The target is a DUF551 domain-containing protein, or possibly one domain of it. Its binding site spans several strands and their neighboring loops, where aromatic and aliphatic side chains lie among charged ones.

Target sequence: MSEWISLKKERPGDEHDGRYLIIYTWSSARLNFIVEADIWLGSQFEFWGDKVSHWMLLPEPPDA

Starting antibody Fv: VH: QVQLVQSGAEVKKPGSSVKVSCKASGGYYLLFVISWVRQAPGQGLEYLGWISFLNGETKYNEKFKGRVTITADKSTSTAYMELSSLRSEDTAVYYCARSLLLHDGRFSSLYWGQGTMVTVSS VL: DVVMTQSPLSLPVTLGQPASISCRSSQSLLDDDGRTLLYWFQQRPGQSPRRLIYKVSNRYSGVPDRFSGSGSGTDFTLKISRVEAEDVGVYYCMQGLQGPLTFGQGTKLEIK

Co-folded model of the target and the binder:
């Protein structure tokens, strides 16, 4: 089972550069934490940047 | 790195159709949106539309009067753009590009394919 | 549609000198989570466009630090601190706020 990984404890490795990960991040618009996909760029996530607290691997898509 | 590889150059007569392919490899293709953008010689970039690999949803630039059809085949991770009723002004390089589309309609930057030259001449 | 306007359209620059390219949008590119969805691309002669800058000012990996982006709201700038020969090409801004995706007209940078 994939678990949430704190960015304070472990950053995504280089194998994830340019790839989507599941992120846990604060949304000012929603005044709440949300779960979303974002692109890891090696130093930060493209959309959510420094607001991301945790990440995990994308699960395999369900069968059709 | 995720790569987009497009089909080879095409020479077409006016009135015919062309179908350009764009194969994605090296990642979670199902989350990508594939956008199609063309560039006529010496001109800027013109957006044609996009398709989601996940659900096949498409959106088109309204300027193309139903002449563009965008499809995708999940089993081969390949998107297609077909342009019908070709005219000489459709001569252009056709690019596919991938991006993430968020649920609120925002786009990431584009990761571009190598381009496909389509020449329309008599 | 969001209209993107670049200036100048042609930019001859002496090698080693700075260059500045303006991009203006017809509406604010700031979204409701505080992100400004403006992107820059470089297209070298005969090549596909490549990513330079995301969200106004952030360089992608492999982009030299002589490239910088700035701006907010509707007014944005790409700067090259010292133009090198390999910088020749066309530069485009793009908005990611909403579909259809729209681009500036392009700025052709040449060494004079």
């Amino acid at each position: 089972m994939s678990e949430w990984i704190s960015l304070k404890k472990e950053r995504p490795g280089d194998e994830h550069d340019g790839r989507y990960l599941i992120i846990y991040t604060w949304s000012s618009a929603r005044l709440n934490f949300i779960v979303e996909a974002d692109i890891w760029l090696g130093s930060q996530f493209e959309f959510w940047g420094d607001k991301v607290s945790h990440w995990m691997l994308l699960p395999e898509p369900p069968d059709a | 790195q995720v790569q987009l590889v497009q089909s080879g150059a095409e020479v077409k007569k006016p009135g015919s159709s062309v179908k350009v392919s764009c194969k994605a490899s090296g990642g979670y293709y199902l989350l990508f949106v594939i956008s199609w953008v063309r560039q006529a010689p010496g001109q800027g970039l013109e957006y044609l539309g996009w398709i989601s690999f996940l659900n096949g949803e498409t959106k088109y630039n309204e300027k193309f009067k139903g002449r563009v059809t965008i499809t995708a085949d999940k089993s081969t991770s390949t998107a297609y753009m077909e342009l019908s009723s070709l005219r000489s002004e459709d001569t252009a390089v056709y690019y596919c590009a991938r991006s993430l589309l968020l649920h609120d309609g925002r786009f990431s930057s584009l990761y571009w394919g190598q381009g496909t030259m389509v020449t329309v001449s008599s | 549609d969001v209209v993107m306007t670049q200036s100048p359209l042609s930019l001859p620059v002496t090698l080693g000198q700075p260059a500045s390219i303006s991009c203006r949008s017809s509406q604010s590119l700031l979204d409701d989570d505080g992100r400004t969805l403006l992107y820059w691309f470089q297209q070298r002669p005969g090549q596909s466009p490549r990513r330079l800058i995301y969200k106004v000012s952030n360089r992608y990996s492999g982009v030299p630090d002589r490239f910088s982006g700035s701006g907010s709201g509707t007014d944005f700038t790409l700067k090259i601190s010292r133009v090198e020969a390999e910088d020749v090409g066309v530069y485009y801004c793009m908005q990611g706020l909403q579909g259809p995706l729209t681009f500036g007209q392009g700025t052709k940078l040449e060494i004079k």

Binder residues carry H: or L: for the heavy or light chain, target residues have no prefix, and numbering is sequential along each chain. All structures and binding outcomes here are computed by a model, not measured. The starting Fv serves as the initial running best.

The first mutant is H:Leu31Ile, in CDR-H1, where the leucine rests against Tyr20 and Leu58. In complex with the target, this is predicted to be an affinity-enhancing change, and it becomes the running best. Isoleucine keeps the same partners, while H:Arg98 gains a hydrogen bond to Tyr20 and H:Leu100 shifts from Phe47 to Ala37 and Asp38. Branching closer to the backbone may help seat the neighboring CDR-H3.

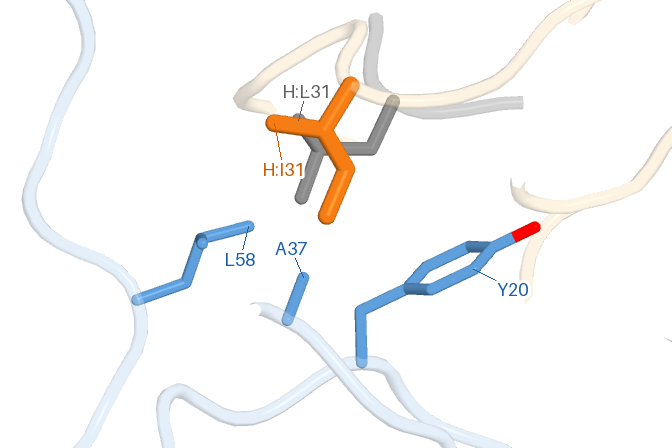
H:Leu31Ile beside Tyr20, Ala37 and Leu58, with the old side chain gray, the new one orange and target residues blue. Dashes in these pictures mark polar contacts in a single prediction; some don't hold up in repeat predictions, and the text doesn't count them.

L:Tyr54Val replaces a framework tyrosine that lies against Leu41 and Glu46 and hydrogen-bonds to Gln44. The prediction on this target: probable impairment, and a large one. The model cannot place the mutant reliably, so its contacts are unknown. Valine is presumably too short to cover the surface the ring reaches.

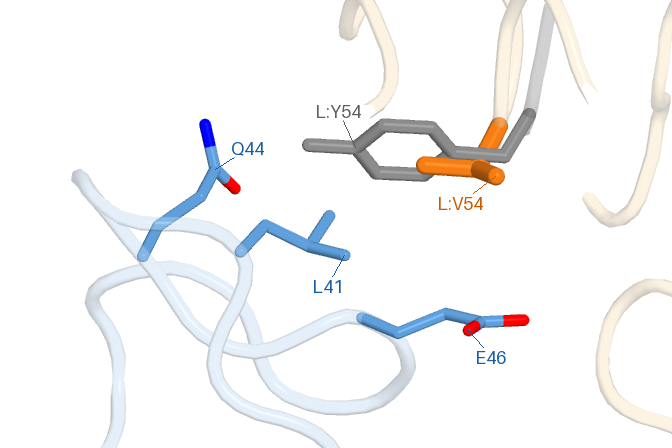
L:Tyr54Val with target residues Leu41, Gln44 and Glu46.

L:Asp33Gly + L:Tyr39Ile + L:Tyr54Lys changes the same framework position along with two in CDR-L1. The aspartate hydrogen-bonds to Ser27, Ser28 and the Ala29 backbone and touches Trp48, while L:Tyr39 only grazes Glu46 and Phe47. Predicted binding after these replacements: sharply reduced, tentatively. Again no dependable pose emerges. Losing the aspartate's hydrogen bonds and the L:Tyr54 ring could both matter, but their effects cannot be separated.

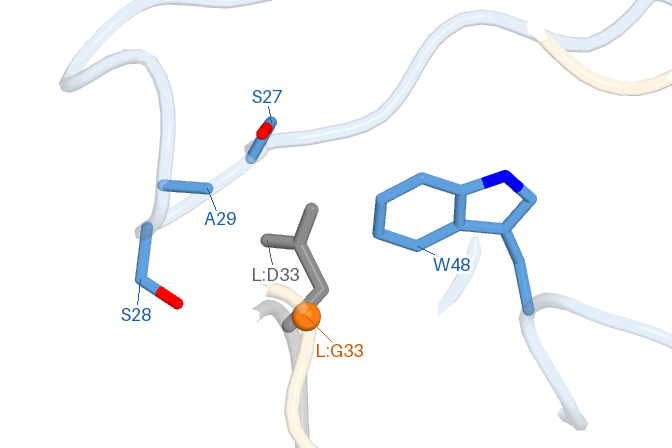
L:Asp33Gly near Ser27, Ser28, Ala29 and Trp48, with the mutant laid onto the earlier design's pose.

H:Ile31Trp puts a large aromatic ring where isoleucine meets Tyr20 and Leu58. Honestly, this mutant looks like a step backward in the model. Tryptophan keeps Leu58 and reaches Pro59 and Pro61, but leaves Tyr20, and CDR-H3 loses some packing against Ile39 and Glu36. The ring seems too bulky for the spot that isoleucine occupies.

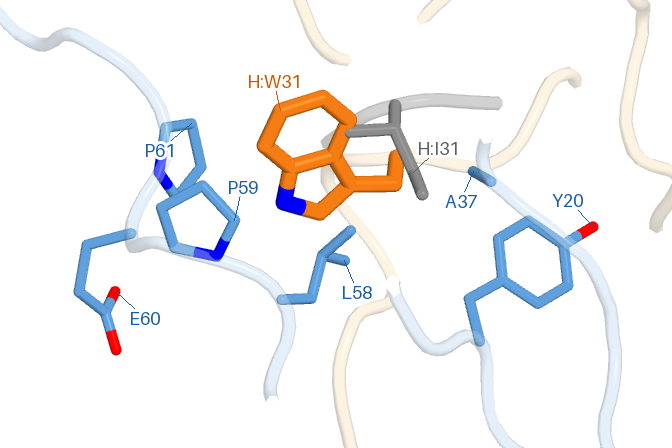
H:Ile31Trp with Tyr20, Ala37 and the target stretch from Leu58 to Pro61.

H:Ser108Arg is built from the running best at a CDR-H3 serine that only brushes Ile39, Glu46 and Phe47. Toward the target, it is predicted to be much the weaker binder. Arginine settles against Phe47 and H:Ser109 gains a hydrogen bond to Glu46, but H:Leu100 loses Asp38 and Ile39, and H:Ile31 loses Leu58. A small residue here may leave the room that other side chains need to sit properly.

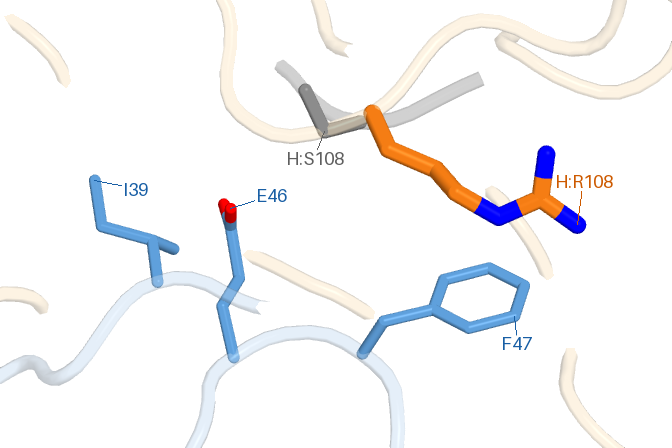
H:Ser108Arg with target residues Ile39, Glu46 and Phe47.

H:Ile31Thr exchanges the isoleucine on Tyr20 and Leu58 for a smaller, more polar residue that is also beta-branched. For the modelled complex, this is an affinity-reducing change. Threonine makes only glancing contact with Ala37, and H:Leu100 comes away from Ala37 and Ile39. Branching alone appears insufficient without enough hydrocarbon to span Tyr20 and Leu58.

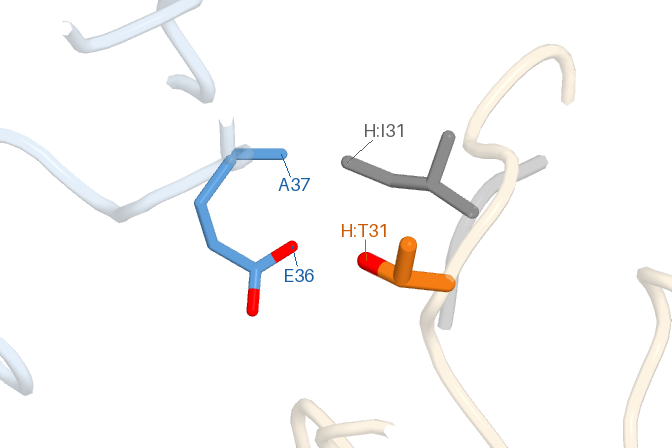
H:Ile31Thr near Glu36 and Ala37, with the old binder laid onto the new pose.

H:Arg98Gln alters the base of CDR-H3, where arginine both lies against Tyr20 and hydrogen-bonds to it. The computed effect on binding: probable impairment. Glutamine retains the hydrogen bond but not the packing, and H:Leu100 moves from Asp38 and Ile39 toward Phe47. Arginine's length and flat charged tip may supply support that a hydrogen bond alone does not.

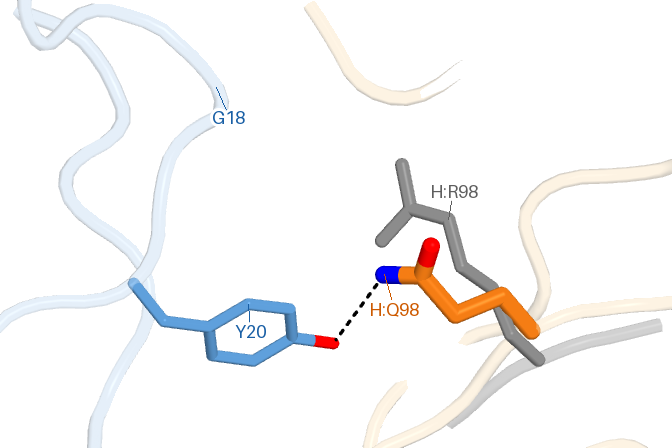
H:Arg98Gln with target residues Gly18 and Tyr20.

H:Tyr29Phe + H:Ile31Leu + H:His103Arg involves two heavy-chain loops. In CDR-H1, the tyrosine touches Leu58 and Pro61, and the isoleucine Tyr20 and Leu58. In CDR-H3, the histidine sits against Arg30 and Glu36 and hydrogen-bonds to the latter. Expected binding after the combination: reduced, tentatively. Phenylalanine finds no lasting contact, leucine keeps the isoleucine's partners, and arginine loses Glu36 while bringing its positive charge close to Arg30. Repulsion is a plausible cost, though the mutant also undoes the favorable replacement at H:31.

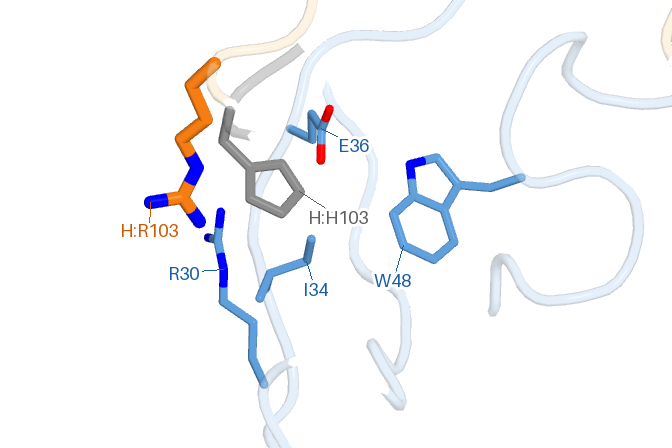
H:His103Arg with target residues Arg30, Ile34, Glu36 and Trp48.

H:Leu100Arg introduces a charge where a CDR-H3 leucine nestles among Tyr20, Ala37, Asp38 and Ile39. Frankly, the prediction looks like a setback. Arginine stays on Tyr20 and hydrogen-bonds to the Ala37 backbone, but the rest of the leucine's packing disappears, as does the bond from H:Arg98 to Tyr20. This patch probably suits a compact nonpolar side chain better than a long charged one.

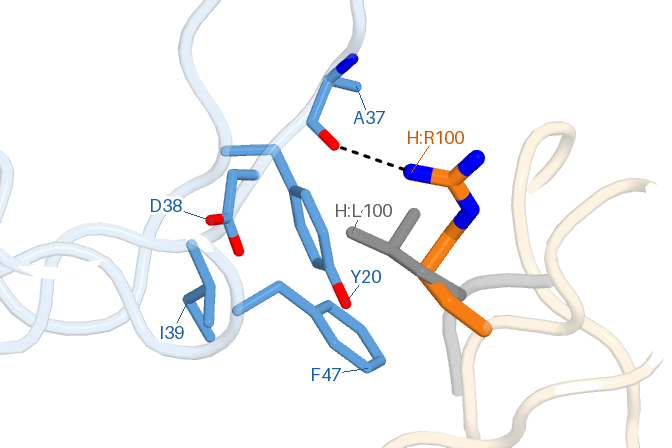
H:Leu100Arg with Tyr20, Ala37, Asp38, Ile39 and Phe47 of the target.

L:Tyr54Phe, made from the running best, removes the hydroxyl that bonds to Gln44 from the ring lying on Leu41 and Glu46. Toward the target, it is computed to be neither stronger nor weaker, and tyrosine is retained. Phenylalanine packs against Leu41, Gln44 and Glu46 without the hydrogen bond. Set beside the valine mutant, this suggests that the ring does most of the work.

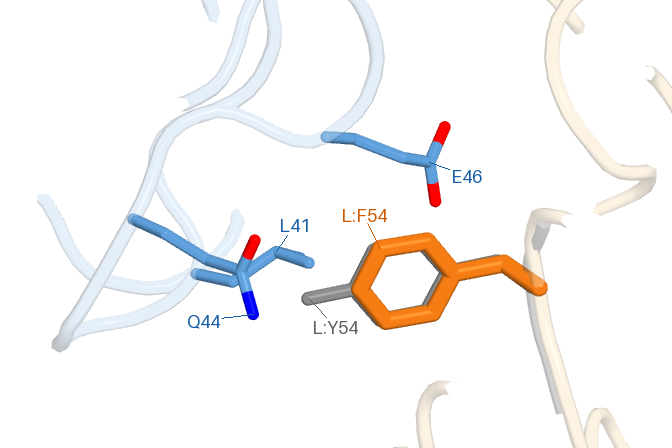
L:Tyr54Phe with target residues Leu41, Gln44 and Glu46.

L:Lys55Tyr replaces a CDR-L2 lysine that hydrogen-bonds to the backbone of Glu46 and Phe47. In the predicted complex, this is a strongly affinity-reducing change. No trustworthy pose is available to show new contacts. Lysine's flexible chain and ammonium tip are well suited to backbone carbonyls, and a rigid phenol probably cannot reproduce that arrangement.

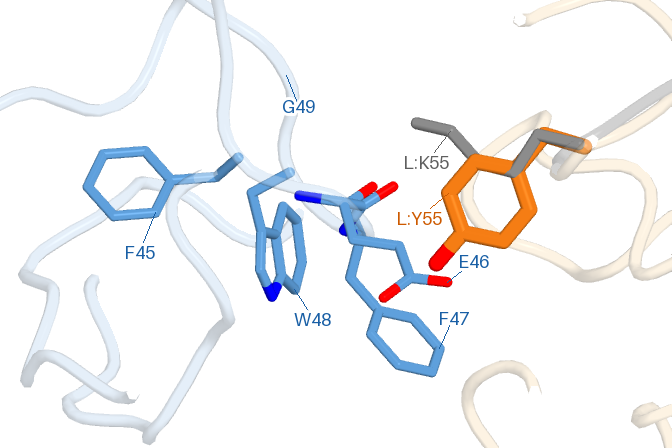
L:Lys55Tyr beside the target stretch from Phe45 to Gly49, with the mutant laid onto the earlier design's pose.

L:Leu37Val shortens a CDR-L1 side chain that touches Phe47. The modelled result on the target: probable improvement, so it joins H:Leu31Ile in the running best. Valine still meets Phe47, and L:Lys55 now packs against that ring too, although H:Leu100 loses Ile39. The smaller side chain may let Phe47 fit more closely against the light chain.

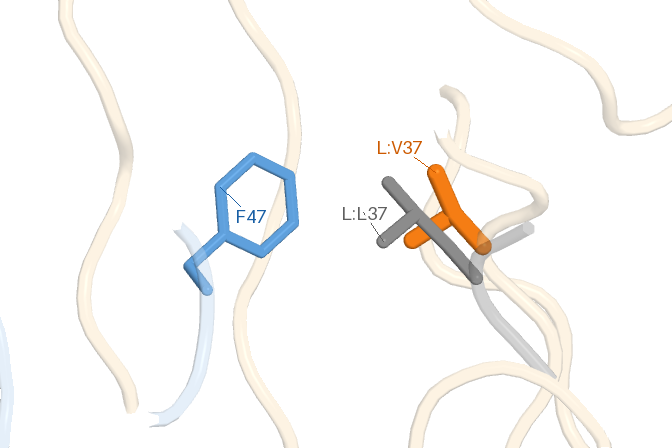
L:Leu37Val with target residue Phe47.

H:Leu30Asn + H:Leu102His + L:Arg35Ile spans CDR-H1, CDR-H3 and CDR-L1. H:Leu30 touches Pro61, H:Leu102 lies against Glu36 and Phe47, and L:Arg35 rests on Phe47 and Trp48. Predicted binding after these replacements: improved, tentatively, and all three enter the running best. Asparagine has no stable target contact. Histidine preserves the leucine's packing and adds a hydrogen bond to Glu36, while isoleucine keeps the aromatic partners and reaches Lys51. Nearby, L:Asp32 gains a backbone hydrogen bond with Ala29. A polar partner for Glu36 and a nonpolar one for the rings both make chemical sense, but neither is tested alone.

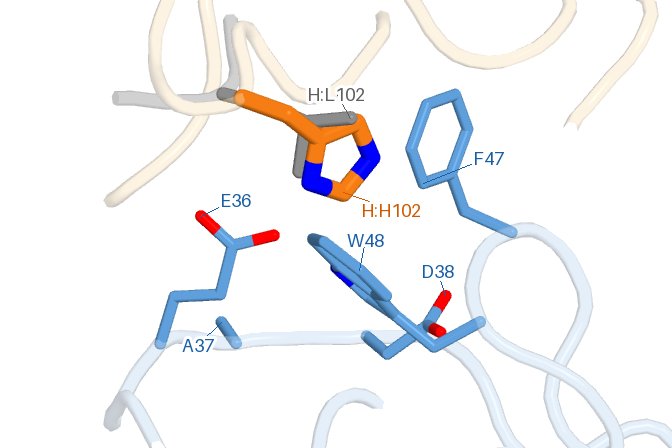
H:Leu102His with Glu36, Ala37, Asp38, Phe47 and Trp48 of the target.

H:Tyr28Phe + H:Arg106Tyr + L:Tyr60Met changes a CDR-H1 tyrosine that skims Tyr20, a CDR-H3 arginine on Phe47, and a CDR-L2 tyrosine that covers Leu41 and Glu46 and hydrogen-bonds to the latter. Honestly, this mutant looks like a long step backward in predicted binding. H:Phe28 holds no steady contact and H:Tyr106 stays on Phe47. Methionine keeps only Leu41, while Glu46 forms a salt bridge with L:Arg51. The lost grip of L:Tyr60 on Glu46 is one possible cause, though the other replacements may contribute.

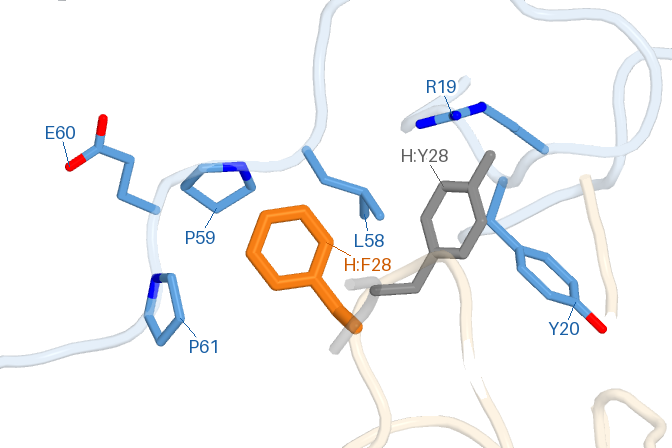
H:Tyr28Phe with Arg19, Tyr20 and the target stretch from Leu58 to Pro61.

H:Tyr28Asp + H:Leu100Phe + H:His102Gln is built from the running best, in which the tyrosine grazes Tyr20, the leucine contacts Tyr20, Ala37 and Asp38, and the histidine engages Glu36 and Phe47. It is expected to be by far the weaker binder. Aspartate forms a salt bridge with Arg19, phenylalanine keeps Tyr20 and Ala37 but not Asp38, and glutamine stays on Phe47 while trading Glu36 for a hydrogen bond to Trp48. The new polar contacts may be too little to offset a poorer CDR-H3 fit.

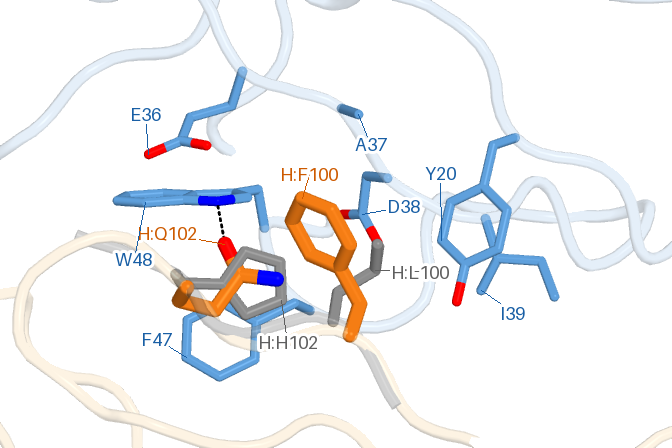
H:His102Gln and H:Leu100Phe with Tyr20, Glu36 to Ile39, Phe47 and Trp48 of the target.

H:Phe32Leu + H:Ser108Tyr + L:Asp32Ala replaces a CDR-H1 ring on Tyr20, the serine lightly touching Glu46 and Phe47, and a CDR-L1 aspartate whose backbone bonds to Ser28 and Ala29. For the binder on its target, this is computed to be a heavily affinity-reducing change. Leucine stays on Tyr20. Tyrosine hydrogen-bonds to Asp38 and the Ala37 backbone and packs against Asp38, Glu46 and Phe47. However, alanine scarcely reaches Ser28 and Ala29, H:Ile31 loses Leu58, H:His103 loses Ile34 and H:Tyr111 loses Ile39. Crowding at H:108 or a loosened CDR-L1 could outweigh the local gains.

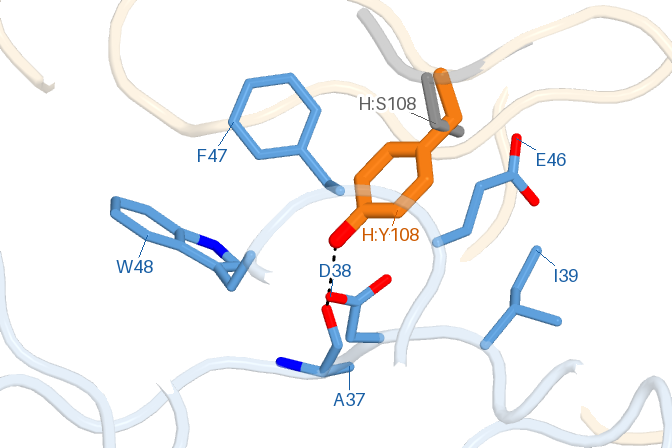
H:Ser108Tyr with target residues Ala37 to Ile39 and Glu46 to Trp48.

H:Tyr28Glu + H:Tyr29Lys + H:Ser108Arg places charges in CDR-H1 and CDR-H3. Beforehand, H:Tyr28 and H:Ser108 make only slight contact, whereas H:Tyr29 bonds to the Pro59 backbone and leans on Pro61. The prediction on the target: probable severe impairment. Glutamate meets Arg19 and Leu58, lysine has no persistent partner, and arginine lies on Phe47. Tyr20 loses its packing with H:Phe32 and its hydrogen bond with H:Arg98. H:Ser108Arg fares badly alone in an earlier background, which makes it a likely contributor here.

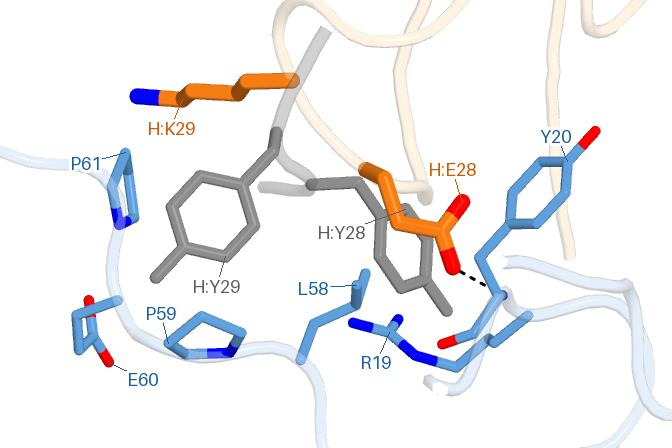
H:Tyr28Glu and H:Tyr29Lys with Arg19, Tyr20 and Leu58 to Pro61 of the target.

The best design overall carries H:Leu30Asn + H:Leu31Ile + H:Leu102His + L:Arg35Ile + L:Leu37Val. It is predicted to bind far better than the starting Fv, and its interface is modelled with confidence.

Final sequence: VH: QVQLVQSGAEVKKPGSSVKVSCKASGGYYNIFVISWVRQAPGQGLEYLGWISFLNGETKYNEKFKGRVTITADKSTSTAYMELSSLRSEDTAVYYCARSLLHHDGRFSSLYWGQGTMVTVSS VL: DVVMTQSPLSLPVTLGQPASISCRSSQSLLDDDGITVLYWFQQRPGQSPRRLIYKVSNRYSGVPDRFSGSGSGTDFTLKISRVEAEDVGVYYCMQGLQGPLTFGQGTKLEIK

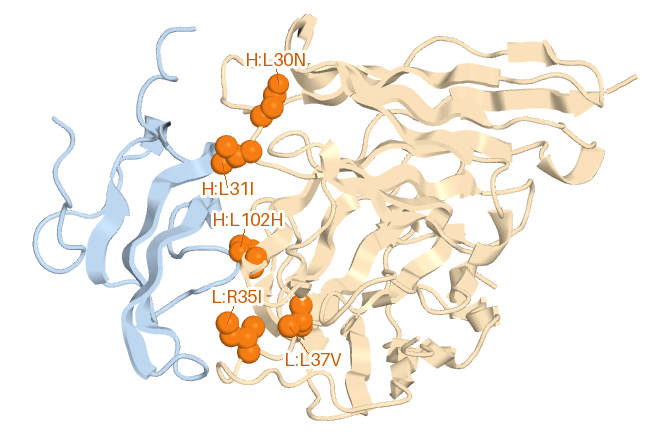
The whole final complex, with the target pale blue, the binder pale orange and side chains that differ from the start as orange spheres.

Around Tyr20 and Leu58, the predictions favor medium-sized hydrophobic side chains: isoleucine at H:31 and leucine at H:100, supported by H:Arg98, with H:Phe32 alongside. At Glu36, the favored design offers hydrogen bonds from H:His102 and the backbone of H:His103. Phe47 and Trp48 are met by compact aliphatic residues, with valine at L:37 on Phe47 and isoleucine at L:35 on both. The evidence for H:32, H:102, H:103 and L:35 comes only from combined replacements.

Along the loop from Leu41 to Phe47, the predictions favor an aromatic ring at L:54, with or without its hydroxyl, and lysine at L:55 to engage the backbone. With less certainty, they also favor keeping L:Tyr60 on Glu46 and the aspartates at L:32 and L:33 beside Ser27 to Ala29. They disfavor bulk at H:108, a very large or a small polar residue at H:31, arginine at H:100 and, tentatively, positive charge beside Arg30. Several mutants gain contacts at the replaced position and still lose predicted affinity, so each replacement is best judged by what happens across the whole interface.